# Designing a minibinder against a DjlA N-terminal domain protein

The target is a co-chaperone DjlA N-terminal domain-containing protein from Pseudomonadota.

Target sequence: MLDLATAQLGLNHIQCIVRALHDLANTDGLHATEEAMIQGFYALCRDDAHAPISYDELVREPFDPAQAAEVFDAPASKAALLHSCLLLAYADGVCSAAERARIATLARALGVSDADLAVLEEQVRDHLIQQIAHIENVDALRDVARELGERS

Starting binder: NPESLEEFISKNIKEIVKYIKKNKGLTPLEVLHIYFILYRIVESMSEEEAIEFLKEFIKAIKQ

Here is the predicted structure of the unmutated complex.
Amino acid sequence: MLDLATAQLGLNHIQCIVRALHDLANTDGLHATEEAMIQGFYALCRDDAHAPISYDELVREPFDPAQAAEVFDAPASKAALLHSCLLLAYADGVCSAAERARIATLARALGVSDADLAVLEEQVRDHLIQQIAHIENVDALRDVARELGERS
Amino acid sequence: NPESLEEFISKNIKEIVKYIKKNKGLTPLEVLHIYFILYRIVESMSEEEAIEFLKEFIKAIKQ
């Protein structure tokens, strides 16, 4: 995730990502699990930034790809937004045609070529395959937990 | 009760990510990624397995 690690995302970017994910999650009917994930993500980021706007207030406004293009003006931040959307779209292992179309529309608004989007999609899919293999191996899950919790 | 289980799952996943974020300094995308992984793991399990997994995961990260 080197490209994602170099993205410098402020509160403005995070709030736009949340709206984009919520809009995408509603494409095929909102699943409670997807919304819980998006809400949890925002709650943690909101606490750090002391943001006054709640999740419910934030997602009342429609998502507009053109407005996103004004906020996400650097290649790394554009990649971060598209990666987030692709990650959600592949949440159940399959990206629907409707979700793919929405992500493609967003990519075009961001000025991201079809070729660059295909590379990002391949990267997300490769990560998901690795994660599924870890999920099926309890010892690997414990190793991941130790690595994620490692710090003092 | 699906809503009761959902609340348990949501609360424990949030606790896990919050602890990791506090101890490792996660970027926003790393937070989203960890949420995604944990929800997928829990959804692949029975209710009993998910409860045990989340308890074991919390124990492992806090050591």

Every structure and binding effect described here is a computational prediction, not a measurement.

1. Problem: What happens if we change binder His33 to Glu and Ile37 to Pro? Solution: The modelled interface improves greatly, and this variant becomes the parent, the design that later changes build on. His33 packed against target Leu87, whereas Glu33 hydrogen-bonds to target His83 and, through a backbone bond, His127. Position 37 shifts from target Gln131 to Leu128. The polar bonds may anchor the binder's second helix, but neither change can be credited alone.

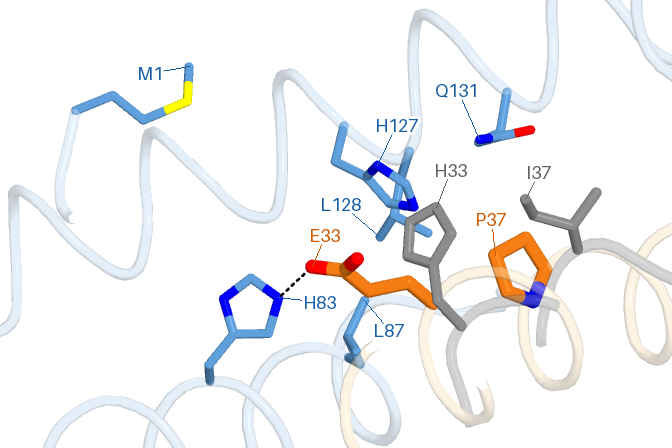
Binder His33 to Glu and Ile37 to Pro near target His83, Leu87, His127, Leu128 and Gln131, with old side chains gray, new ones orange and target residues blue. Here and below, any dashes link polar atoms that lie close in one sampled model; the text follows the consensus of the predictions, so the two can differ.

2. Problem: How does the binder take Lys18 to Pro with Tyr19 to Arg? Solution: Predicted affinity decreases sharply, with no reliable bound structure. In the parent, these first-helix residues touch target Leu44 and Gly149, respectively. Proline lacks a backbone hydrogen-bond donor and may disrupt this helix, though the arginine could also contribute.

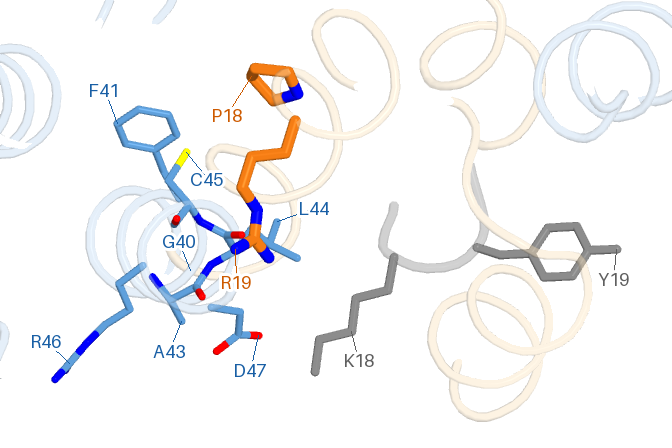
Binder Lys18 to Pro and Tyr19 to Arg, overlaid on the parent's pose, near target Leu44 and Asp47.

3. Problem: What about binder Lys18 to Arg and Phe57 to Met? Solution: This variant is a better predicted binder and becomes the parent. Arg18 keeps the contact with target Leu44 and adds a salt bridge to target Asp47. On the third helix, Met57 only grazes target Leu141 and Ala145, where phenylalanine packed. The charge pair is a plausible source of the gain, although it is not tested separately.

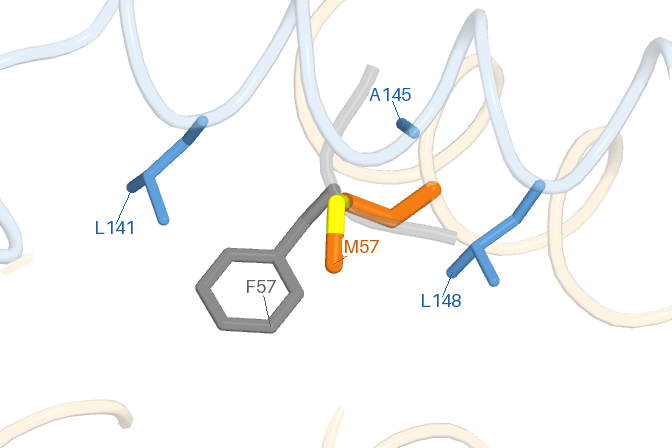
Binder Phe57 to Met beside target Leu141, Ala145 and Leu148.

4. Problem: What does binder Leu29 to Val do? Solution: Predicted affinity is essentially unchanged, so the parent stays. The shorter valine keeps target Ala80 and His83 but no longer reaches Leu4. Binder Phe36 also loses target Leu21. Both lost contacts appear dispensable here.

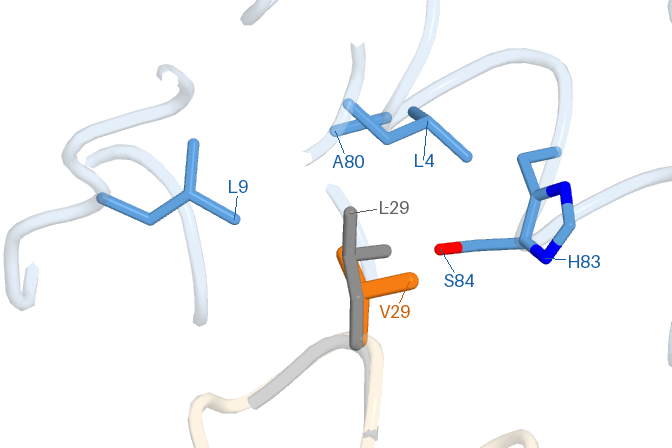
Binder Leu29 to Val beside target Leu4, Ala80 and His83.

5. Problem: How do binder Glu6 to Asp and Glu33 to Leu fare? Solution: The modelled interface deteriorates severely, leaving the binder's placement uncertain. Glu6 only brushed target Thr33, while Glu33 bonded to target His83 and His127. Leucine's side chain cannot form hydrogen bonds, making position 33 the likelier cause.

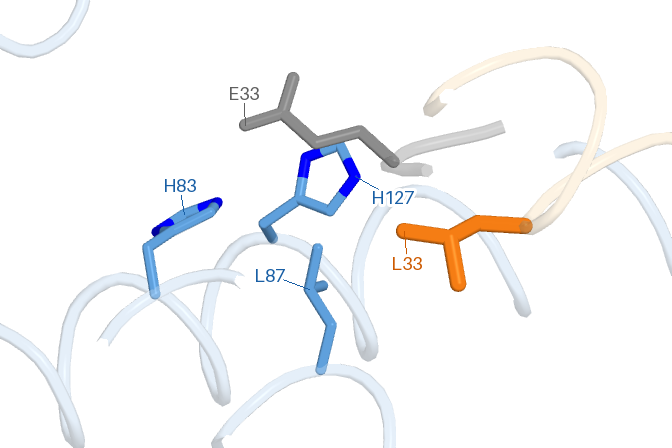
Binder Glu33 to Leu, overlaid on the parent's pose, near target His83, Leu87 and His127.

6. Problem: Suppose we change binder Leu32 to Tyr and Ile41 to Val? Solution: The result is a much poorer predicted binder with no dependable binding mode. Leu32 sat against target Phe41, Ser84 and Leu87, and Ile41 against target Ile132, Ile135 and Glu136. Tyrosine may crowd the first patch, or valine may underfill the second.

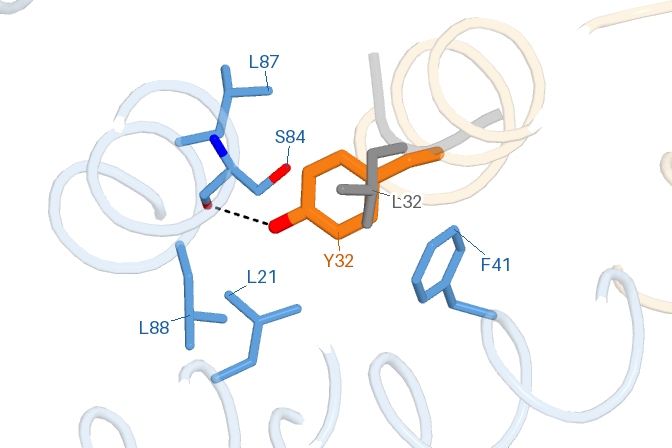
Binder Leu32 to Tyr among target Phe41, Ser84 and Leu87.

7. Problem: What follows from binder Lys24 to Tyr? Solution: Predicted affinity increases, and the variant becomes the parent. Lys24 had no lasting contact, whereas the tyrosine lies against target Arg142, Ala145 and Arg146. An aromatic ring probably suits those arginines better than another positive charge does. Nearby, binder Tyr19 gains a hydrogen bond to target Arg142, and binder Ile20 meets target Leu141.

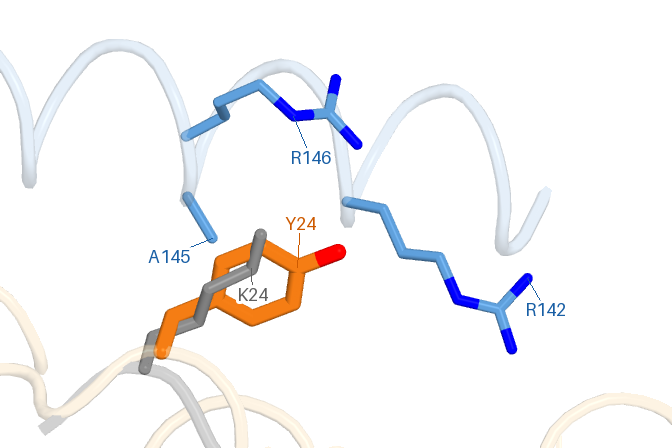
Binder Lys24 to Tyr beside target Arg142, Ala145 and Arg146.

8. Problem: What if binder Lys14 to Val accompanies Leu29 to Val? Solution: The modelled interface holds about level, and neither change is kept. Position 14 moves from target Gly40 to Leu44, while binder Arg18 loses its contact with that leucine, perhaps an even trade. Val29 again gives up target Leu4.

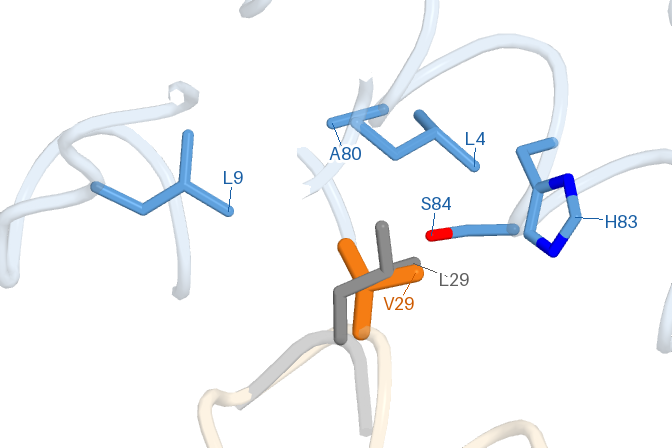
Binder Leu29 to Val near target Leu4, Ala80 and His83.

9. Problem: How does the binder respond to Tyr35 to Ile and Ala60 to Arg? Solution: Predicted affinity decreases. Tyr35 spread across target Met37, Gly40, Phe41 and Leu44, but isoleucine reaches only Gly40. Position 60 touches target Val138 either way, and binder Tyr19 and Tyr24 both lose target Arg142. Losing the broad ring probably matters, though the added charge may too.

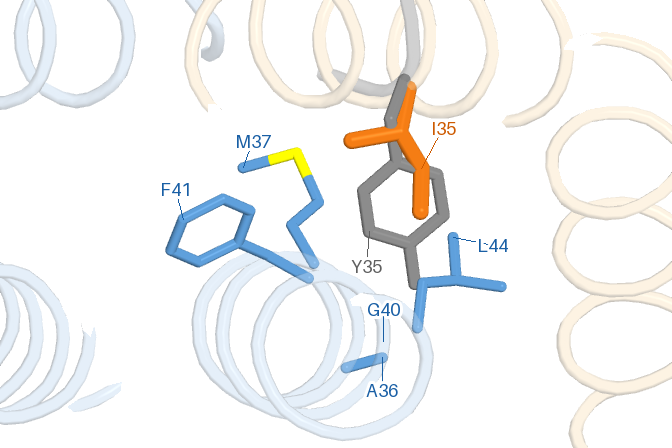
Binder Tyr35 to Ile beside target Met37, Gly40, Phe41 and Leu44.

10. Problem: What comes of binder Ile20 to Leu with Ile34 to Lys? Solution: The variant is a far poorer predicted binder, with no convincing placement. Ile20 touched target Leu141 and Arg142, while Ile34 nestled among target Leu141, Val144, Ala145 and Leu148. Burying a charge in that nonpolar patch looks costlier than swapping isoleucine for leucine.

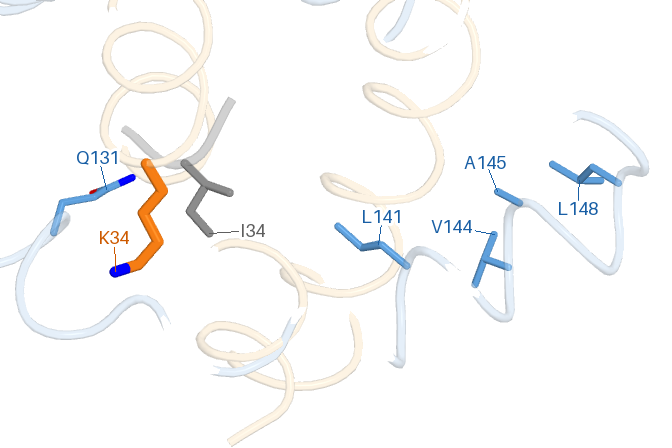
Binder Ile34 to Lys among target Leu141, Val144, Ala145 and Leu148.

11. Problem: And binder Glu33 to Gln with Ile34 to Ser? Solution: The modelled interface deteriorates badly, and the docking becomes unreliable. Besides its histidine bonds, the current parent's Glu33 forms a salt bridge with target Arg151, which neutral glutamine cannot do. Small, polar serine would leave the patch around target Val144 poorly covered. Either could be responsible.

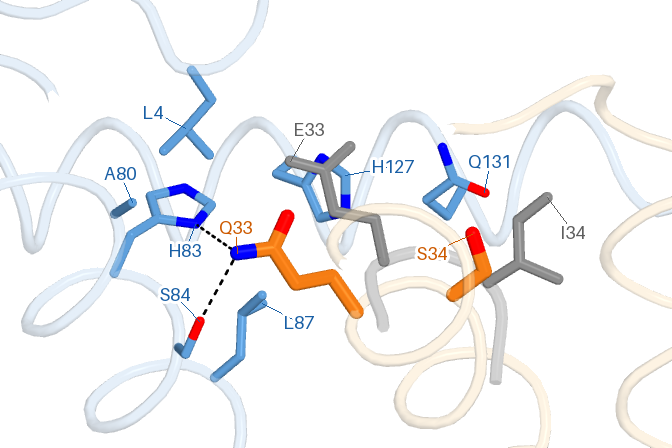
Binder Glu33 to Gln and Ile34 to Ser near target His83, His127 and Gln131.

12. Problem: What is the effect of binder Leu29 to Ala and Phe36 to Leu? Solution: Predicted affinity decreases steeply. Ala29 loses target Ala80 and His83 and only skims Leu4 and Leu9. Leu36 keeps target Met37, Leu87 and Leu88 but misses Leu21. Shrinking two hydrophobic side chains probably loosens the fit, though their shares are unknown.

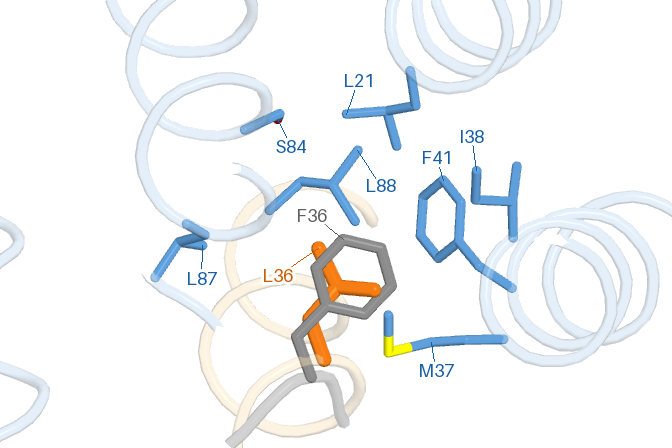
Binder Phe36 to Leu among target Leu21, Met37, Leu87 and Leu88.

13. Problem: Where do binder Glu30 to Ile and Glu33 to Gln lead? Solution: Predicted affinity scarcely moves, and the parent stays. Ile30 keeps target Leu148 but loses the hydrogen bond to Ser152. Gln33 loses the salt bridge to target Arg151 yet retains both histidine bonds. Hydrogen bonding therefore seems more important than charge here, which points toward Ser34 as the trouble in variant 11.

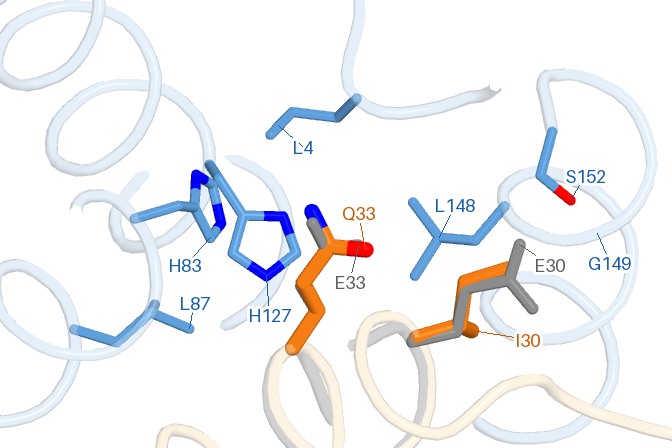
Binder Glu30 to Ile and Glu33 to Gln near target His83, His127, Leu148 and Ser152.

14. Problem: What does binder Ile20 to Leu do alone? Solution: It is an equally good predicted binder, or nearly so, and is not adopted. Leucine preserves the contacts with target Leu141 and Arg142 and adds Ala145. Either hydrophobic shape seems to fit.

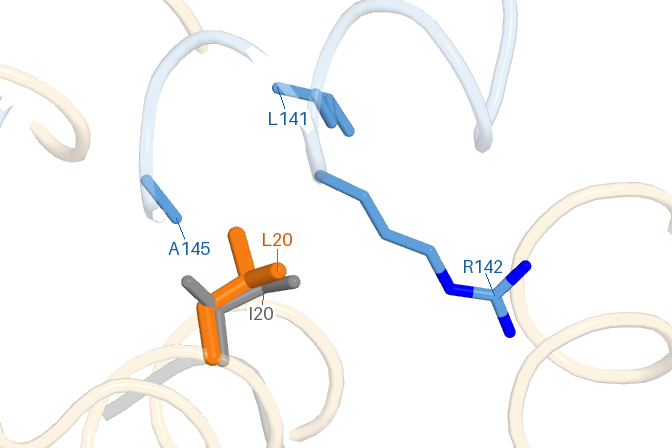
Binder Ile20 to Leu beside target Leu141, Arg142 and Ala145.

15. Problem: How about binder Glu30 to Leu and Phe53 to Leu? Solution: The modelled interface deteriorates drastically, with no trustworthy arrangement of the chains. Glu30 contacted target Leu148 and Ser152, and Phe53 touched target Glu136. Since isoleucine was tolerated at position 30 in variant 13, suspicion leans toward position 53, but these contacts do not explain so large a loss.

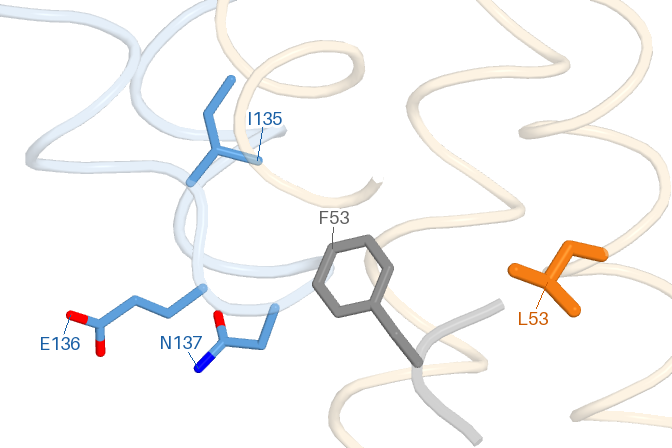
Binder Phe53 to Leu, overlaid on the parent's pose, near target Ile135, Glu136 and Asn137.

16. Problem: What does binder Ile34 to Lys do alone? Solution: Predicted affinity decreases dramatically, and no credible complex emerges. This change is thus enough to account for variant 10. Target Leu141, Val144, Ala145 and Leu148 offer no partner for a charge, and the serine result also fits a need for hydrophobic bulk.

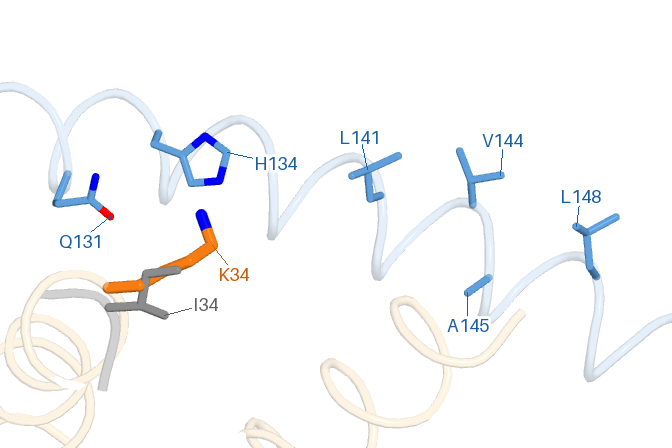
Binder Ile34 to Lys near target Leu141, Val144, Ala145 and Leu148.

17. Problem: What happens with binder Leu26 to Phe and Tyr35 to Lys? Solution: This is a much poorer predicted binder whose position on the target is unresolved. Leu26, in a loop, made only glancing contact with target Ala145. Lysine is probably a poor substitute for Tyr35's ring over target Met37, Phe41 and Leu44, though the bulkier loop residue may also interfere.

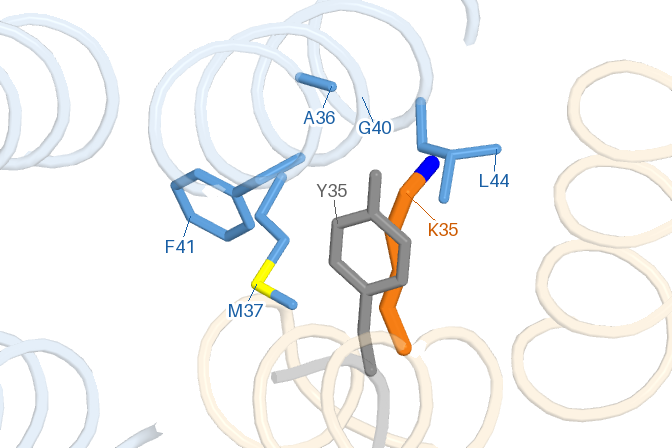
Binder Tyr35 to Lys beside target Met37, Gly40, Phe41 and Leu44.

18. Problem: How does binder Phe36 to Met fare? Solution: The modelled interface deteriorates. Like leucine, methionine keeps target Met37, Leu87 and Leu88 but misses Leu21. Variant 4 lost that contact harmlessly, so the likelier explanation is that a rigid aromatic ring fills this pocket better overall.

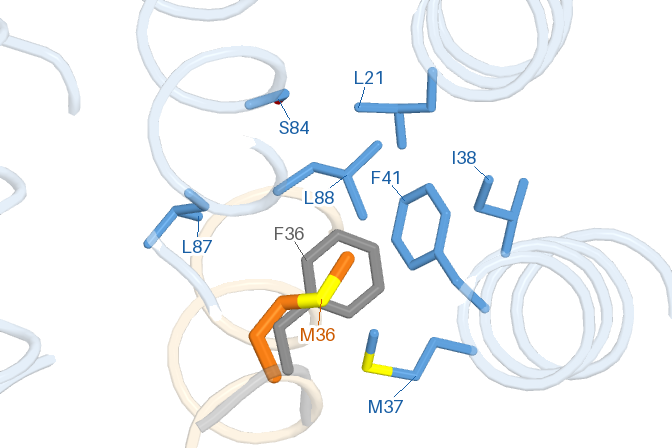
Binder Phe36 to Met among target Leu21, Met37, Leu87 and Leu88.

The best design is variant 7, a far better predicted binder than the start, with a confidently modelled interface. It carries Lys18 to Arg, Lys24 to Tyr, His33 to Glu, Ile37 to Pro and Phe57 to Met.

Final binder: NPESLEEFISKNIKEIVRYIKKNYGLTPLEVLEIYFPLYRIVESMSEEEAIEFLKEMIKAIKQ

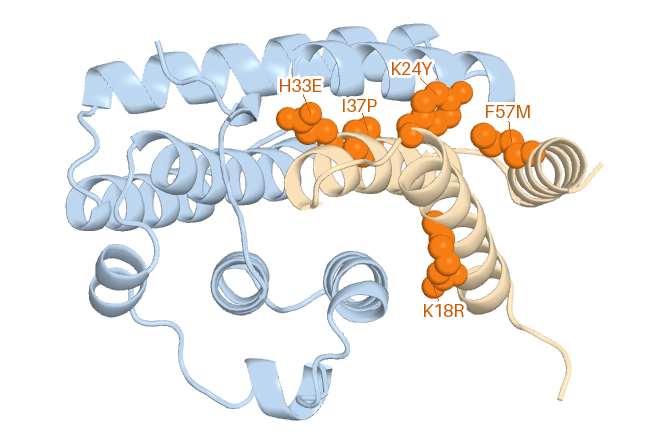
The final complex, with the target pale blue, the binder pale orange and side chains that differ from the start as orange spheres.

The predictions favor an interface centered on the binder's second helix. Position 34 wants hydrophobic bulk against target Leu141, Val144, Ala145 and Leu148, and position 36 wants phenylalanine against target Met37, Leu87 and Leu88. Paired changes suggest keeping Tyr35 over target Phe41 and Leu44, and glutamate or glutamine at 33 to bond with target His83, with Pro37 alongside.

On the first helix, the models favor Tyr24 against target Arg142 and Arg146, and probably Arg18 opposite target Asp47. Binder position 20 accepts isoleucine or leucine, and 29 accepts leucine or valine.

The clearest things to avoid are lysine at binder position 34 and methionine at 36. Proline at 18, tyrosine at 32, leucine at 33 or 53, serine at 34, and shrinking 29 and 36 together also look risky, though each appears only in combination.